Substitutions in a minibinder against an ABM domain-containing protein

The target is a bacterial ABM domain-containing protein.

Target sequence: MFARFYKFYITSEYFDDLLKFFDEKAKPLIESVDGHLGIHSVRTSETECIMVSFYTNKDAAEAASEKAAVIFVEMGKWMSAPPEVMGEGEVLRSLNLGH

Starting binder sequence: EEEEEEEEEELEEAEELIMLLMKLLKEYLKRAKSPEEMYAWVKFIAEIMGVDPKRIEKVFKIAKKNGLSRDEVIDILINVLKQLLLKRAKRRFQ

Predicted starting complex, target first:
């Protein structure tokens, strides 16, 4: 399993609009990508969000890169600063306690 | 032969997405607050796409040093990124 972490800087007034865009456009596209295992988006402050994407492997993440890049650029209209890649790599442990 | 046709079709699709991405990214670079913000967008896209941003950083620093206009910086960053992304796509399917 492979994961990539992102930092987003969001104009506080536009969080709801960004989440609506995600639900209407980004989510269906992500669900259509082979080897995409899902995402978690965490609001870390009024103006910041950290997101992690999971893939079956690094090749799946590479194969999805063009579509992902288009989505992230489209999200730019709600951002106060360009996003950052925080890190990426092999998932060493995955423990899910939400049965 | 059938595999070659599928690879050519996949390459064309990747190239079309890259061209769309460049068009969209250029629009946001025009709205950037500074050349540093322009570079930060380009760096983010390069990293997602598996391209080393150091080559783009070198070109950006030269453009800043020579005092290129806002539009000239945008054009250079977009063209260099596009060339690197298209080259990577061709390697992936060949």
């Amino acid at each position: 399993m492979f994961a990539r972490f992102y930092k987003f800087y969001i104009t506080s007034e536009y969080f709801d609009d960004l989440l609506k865009f995600f639900d209407e456009k980004a989510k269906p596209l992500i669900e259509s990508v082979d080897g995409h295992l899902g995402i978690h988006s965490v609001r870390t402050s009024e103006t910041e969000c950290i997101m992690v994407s999971f893939y079956t492997n690094k090749d799946a993440a590479e194969a999805a890169s063009e579509k992902a890049a288009v989505i992230f650029v489209e999200m730019g209209k709600w951002m106060s600063a360009p996003p950052e890649v925080m890190g990426e790599g092999e998932v060493l442990r995955s423990l899910n306690l939400g049965h | 032969e059938e595999e070659e046709e599928e690879e050519e079709e996949e390459l064309e699709e990747a190239e079309e997405l890259i061209m769309l991405l460049m068009k969209l990214l250029k629009e946001y670079l025009k709205r950037a607050k500074s050349p540093e913000e322009m570079y930060a967008w380009v760096k983010f896209i390069a990293e997602i796409m598996g391209v080393d941003p150091k080559r783009i950083e070198k070109v950006f620093k030269i453009a800043k040093k020579n005092g290129l206009s806002r539009d000239e910086v945008i054009d250079i960053l977009i063209n260099v990124l596009k060339q690197l992304l298209l080259k990577r796509a061709k390697r992936r399917f060949q």

All structures and binding changes described here were computed rather than measured, and reflect a prediction model's assessment of each variant's interface.

1. The binder bearing M49E was predicted to engage the target about as tightly as the template (the best design so far, here the starting binder). M49, in helix 2, had rested against target S65 and E66. Glutamate kept that contact and hydrogen-bonded to S65, but brought its negative charge close to E66. The two effects may have cancelled, and the template stayed unchanged.

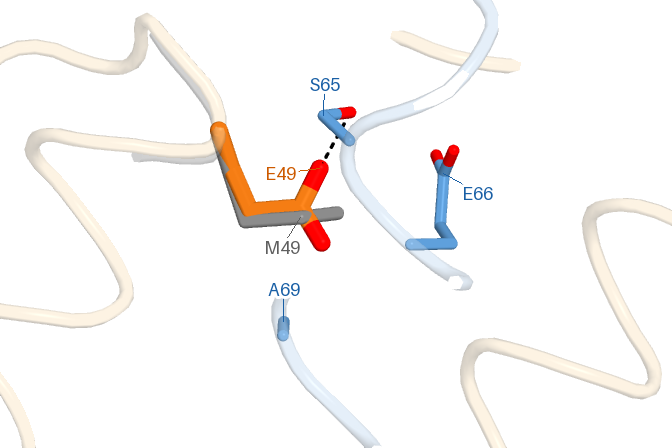
M49E beside target S65, E66 and A69, with the old side chain gray, the new one orange and target residues blue. These views use one predicted model apiece and draw its polar contacts as dashes; the discussion ignores those that don't recur across predictions.

2. The L24H variant engaged the target less strongly than the template in the prediction, and was dropped. Both leucine and histidine at this helix 1 position only grazed target V70, V73 and E74, so the contacts did not explain the decline. A polar ring may be a poor neighbor for the two valines.

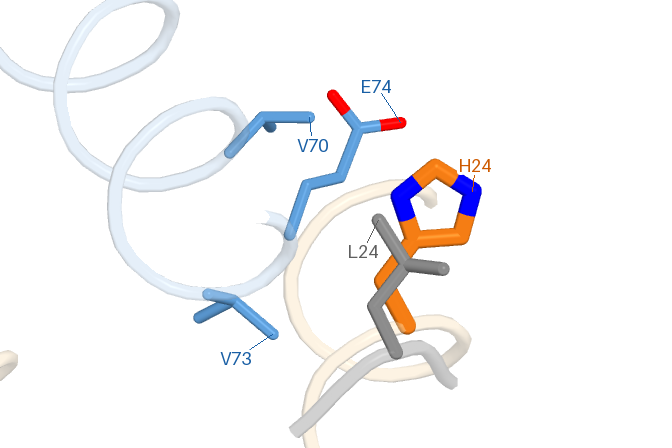
L24H with target V70, V73 and E74.

3. Judged against the template, E37H, I48K and R92W together conferred greatly diminished predicted binding. H37 lost the glutamate's contact with target P82, and W92 gave up a salt bridge to target E66. I48 had nestled against target Y6, A69 and F72, whereas lysine, despite hydrogen bonds to Y6 and S65, put a positive charge in this largely nonpolar patch and near target R4. Any of the three could have contributed, and none was kept.

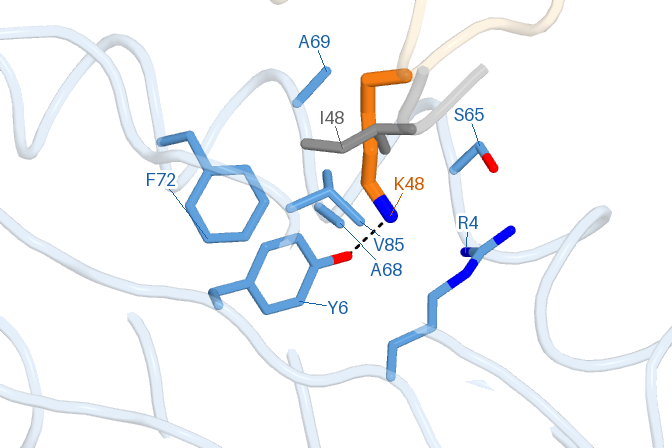
I48K among target R4, Y6, S65, A69 and F72.

4. In the presence of F44M, modelled binding appeared diminished. F44, in helix 2, had spanned target Y6, F72, P83, E84 and V85, bridging the target's helix and strands. Methionine reached only P83, which suggested that a flexible chain could not cover this surface as a flat ring did. The template kept F44.

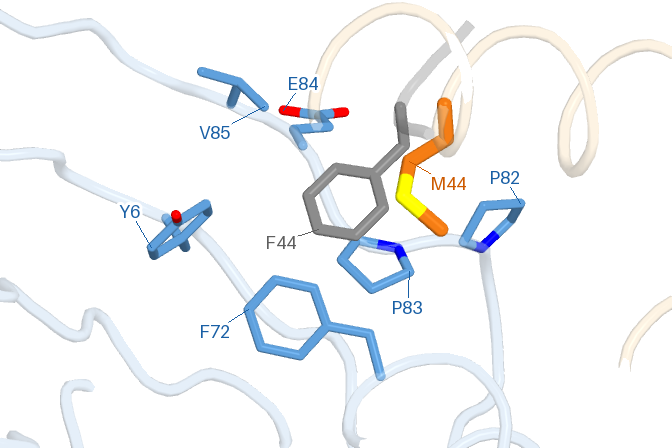
F44M with target Y6, F72, P83, E84 and V85.

5. F44Y was a large loss for predicted binding and was discarded. Tyrosine held most of the phenylalanine's contacts but lost target Y6, while binder W41 slipped from target V73 and M79, and binder I45 from A69. The added hydroxyl probably fitted poorly in this nonpolar site and disturbed the seating of helix 2. Being aromatic was not enough.

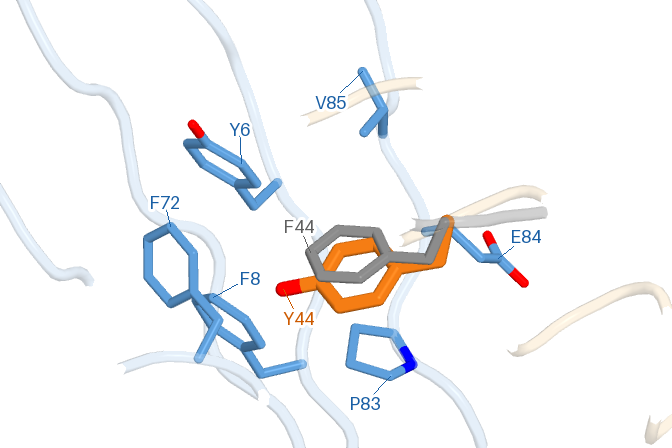
F44Y with target Y6, F8, F72, P83 and V85.

6. With A89V, the binder's predicted affinity for the target rose. Alanine at this helix 4 position had made no lasting contact, and valine only brushed target E66. However, binder A14 and I18, in helix 1, now also met E66. The larger side chain may have acted indirectly, adjusting how the binder's helices sat around that residue. This mutant became the template.

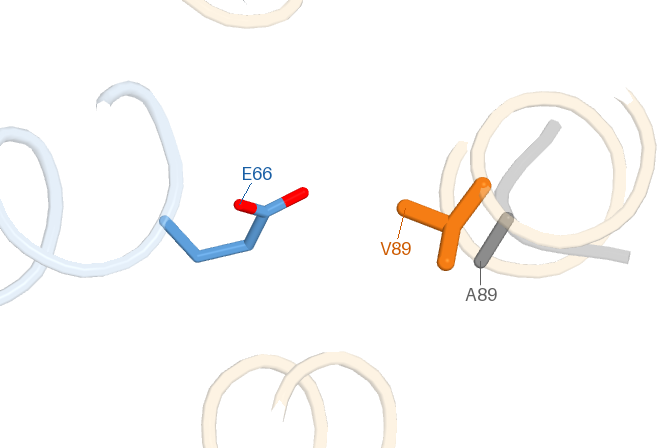
A89V near target E66.

7. The binder bearing A40L, F44L and I48F was predicted to engage the target far less tightly than the template. L40 lost the alanine's contact with target P82, and L44 retained only P83, as methionine had. F48 added target S65 and A68 to the isoleucine's contacts, so a wider reach there did not rescue the mutant. Losing the F44 ring was a plausible cause, though it was not isolated. The set was dropped.

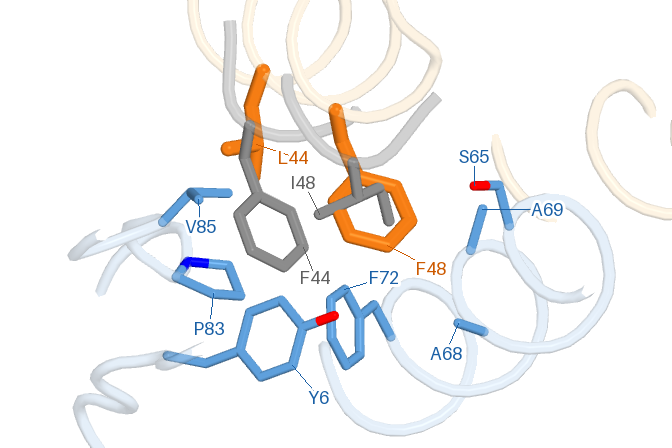
I48F and F44L with target Y6, S65, A68, A69, F72 and P83.

8. The Y28L variant engaged the target more strongly than the template in the prediction. Y28, in helix 1, had lain against target V73, G76 and K77 and hydrogen-bonded to the K77 backbone. Leucine kept only V73 and G76, but binder L25 now reached V73 and binder W41 gained contact with F72. A smaller nonpolar residue may have let its neighbors settle closer, outweighing the lost hydrogen bond. Y28L joined A89V in the template.

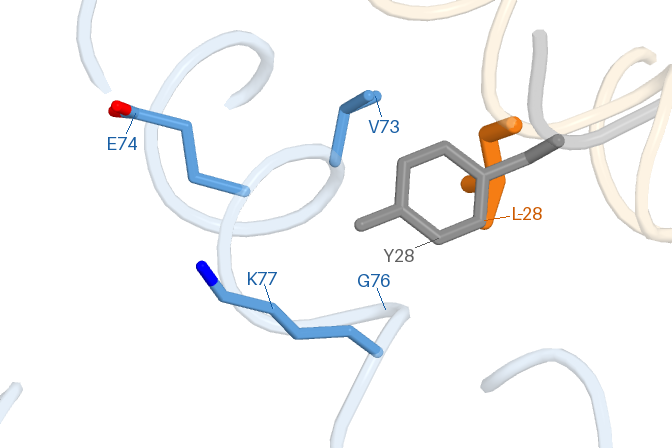
Y28L with target V73, G76 and K77.

9. Judged against the template, L24V, K33I and R88M conferred diminished predicted binding and were not retained. Position 24 traded target E74 for V73, and loop position 33 lost a glancing contact with target S80. M88, in helix 4, could not replace the arginine's salt bridge to target E62, and binder R92 lost contact with E62 too. Weaker pairing with this acidic residue was a likely contributor, although the three effects could not be separated.

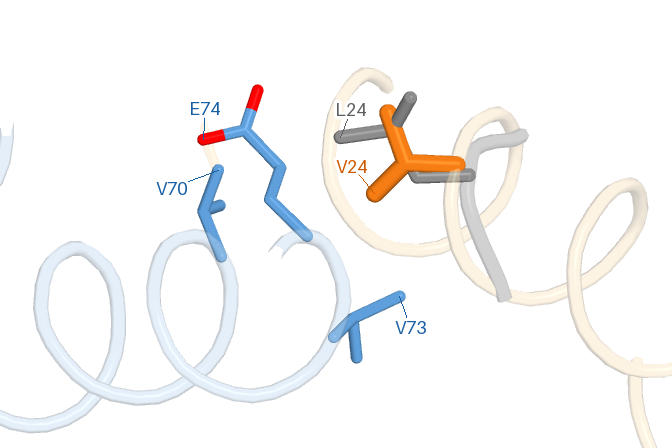
L24V with target V70, V73 and E74.

10. In the presence of L17F, modelled binding appeared diminished. L17, in helix 1, had lain across target E66 and K67, while phenylalanine touched only K67. Binder L20 also lost target V70, and binder L25 and W41 lost V73. The bulkier ring may have shifted the binder along the target helix. The template kept leucine.

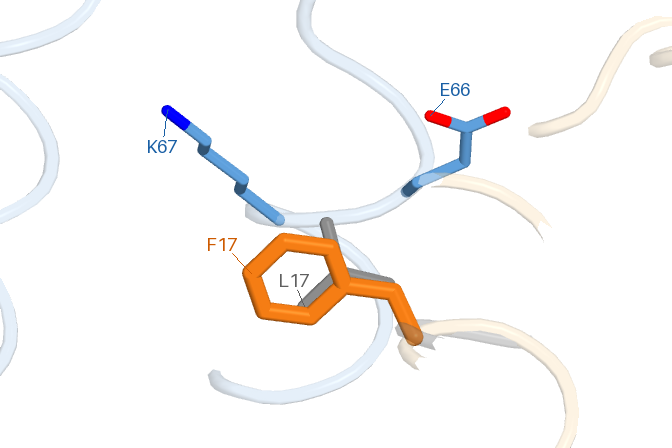
L17F with target E66 and K67.

11. The combination of L21Y, E37D and V89T was a large loss for predicted binding and was rejected. L21, in helix 1, had fitted against target A69, V70 and V73. Tyrosine exchanged V73 for E66, and binder W41 also lost V73. D37 still met target P82, and T89 still skimmed E66. The contacts pointed to a large polar ring in a nonpolar patch, but the subtler substitutions may have mattered too.

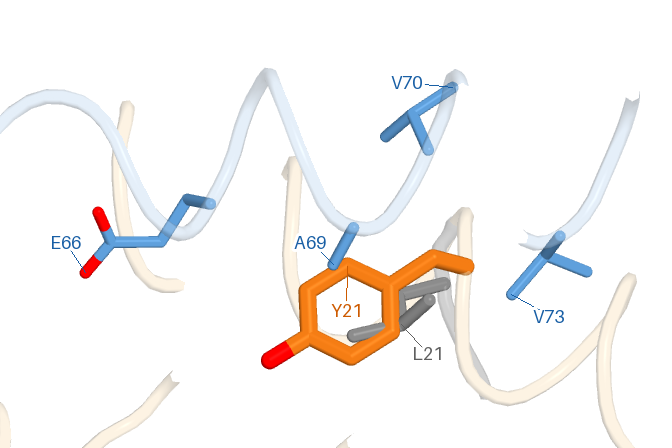
L21Y with target E66, A69, V70 and V73.

12. With E1S, E5A and I48V, the binder's predicted affinity rose, and all three entered the template. Positions 1 and 5 stayed clear of the target, though removing their charges might have reduced repulsion from its acidic surface. V48 gave up target Y6, kept A69 and F72, and made backbone hydrogen bonds to R4 and S65, while the backbone of binder E47 also bonded to R4. The shorter side chain may have let helix 2 approach more closely. Yet position 48 had made the same bonds in mutant 9, and no variant isolated I48V.

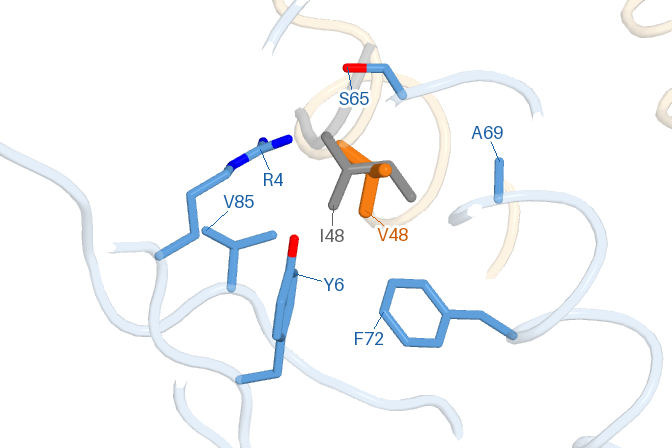
I48V with target R4, Y6, S65, A69 and F72.

13. The binder bearing A40W was predicted to engage the target about as tightly as the template, which stayed unchanged. Tryptophan, like alanine, met only P82 in a target loop, suggesting an edge position with room to spare. Binder W41 lost target F72 and V73 without an evident net cost, a warning against blaming such shifts alone for other outcomes.

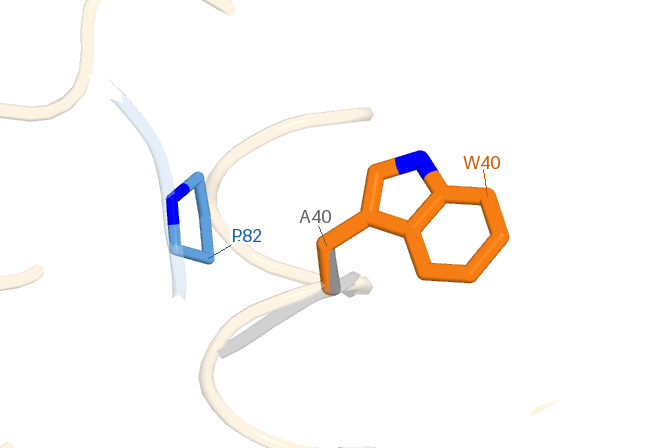
A40W beside target P82.

14. The variant with L17F, A40M and I45M engaged the target less strongly than the template in the prediction, and was set aside. F17 kept both target E66 and K67 this time, M40 stayed on P82, and M45 added F72 to the isoleucine's A69 and V73. Binder W41 again lost F72 and V73. These contacts gave no clear explanation, although L17F had already been unfavorable alone.

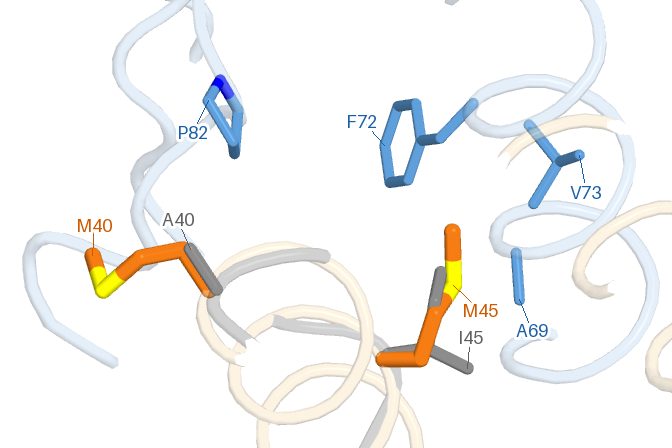
I45M and A40M with target A69, F72, V73 and P82.

15. Judged against the template, E13K conferred essentially no change in predicted binding and was not carried forward. E13, in helix 1, had been in only marginal contact with target K67, and lysine made no lasting contact. Tolerance of a charge reversal suggested that this pairing had contributed little.

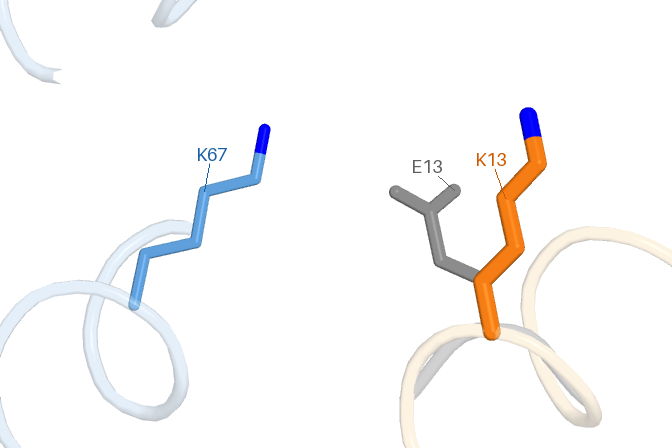
E13K near target K67.

16. In the presence of L21N, E47L and R92M, modelled binding appeared diminished, and the template was retained. N21 hydrogen-bonded to the backbone of target E66 and V70 but lost the leucine's contact with V73. L47 preserved the backbone bond to target R4 and the contact with V85. M92 forfeited both the salt bridge to target E66 and a hydrogen bond to the E62 backbone. The new polar bonds apparently did not offset these losses, though no single substitution could be blamed.

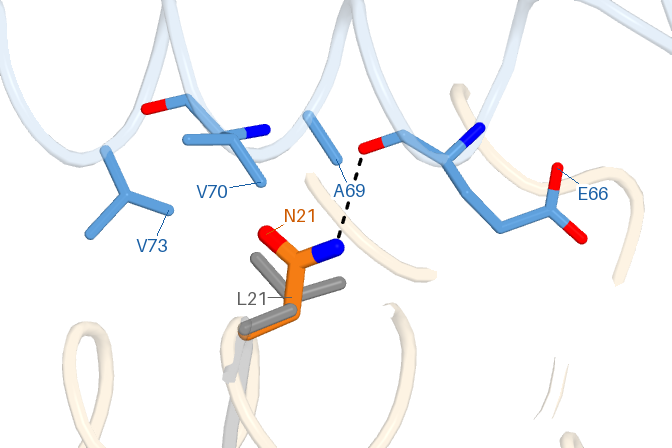
L21N with target E66, A69, V70 and V73.

The best design overall was mutant 12, carrying E1S, E5A, Y28L, I48V and A89V. It was predicted to bind far better than the starting binder, with a confidently modelled interface.

Final binder sequence: SEEEAEEEEELEEAEELIMLLMKLLKELLKRAKSPEEMYAWVKFIAEVMGVDPKRIEKVFKIAKKNGLSRDEVIDILINVLKQLLLKRVKRRFQ

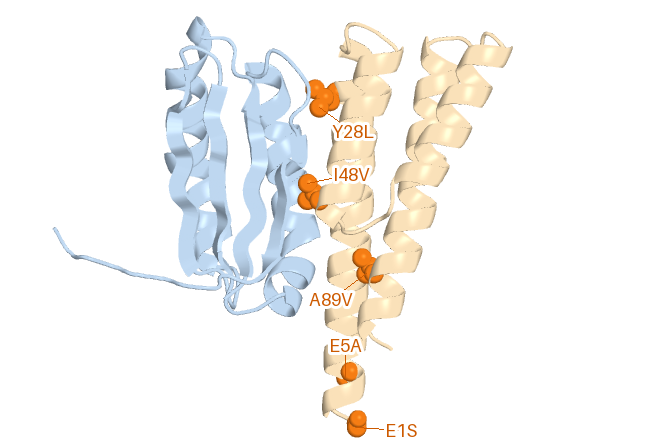
The final complex, with the target pale blue, the binder pale orange and side chains that differ from the start as orange spheres.

For this target, the predictions favored a close nonpolar fit over A69, V70, F72 and V73 on its helix, extending to P82, P83 and V85. Binder helix 2 supplied the center of that fit through W41, which was never substituted, F44 and I45. Position 44 preferred phenylalanine to both methionine and tyrosine. Compact valine suited position 48, whose backbone bonded to target R4 and S65, although it was tested only in combination.

In binder helix 1, the predictions favored leucines at 17, 24 and 28, and probably at 21, with L25 adding cover over target V73. In helix 4, valine was preferred to alanine at 89, and arginines at 88 and 92 paired with target E62 and E66. Every mutant that removed either arginine fared worse, though always alongside other substitutions. Binder positions 13, 40 and 49 each tolerated a very different side chain without gaining from it.

The predictions argued against polar or charged groups in the nonpolar center, against larger rings in place of the helix 1 leucines, and against giving up the salt bridges. Additional hydrogen bonds or contacts did not reliably improve predicted binding when the surrounding fit suffered.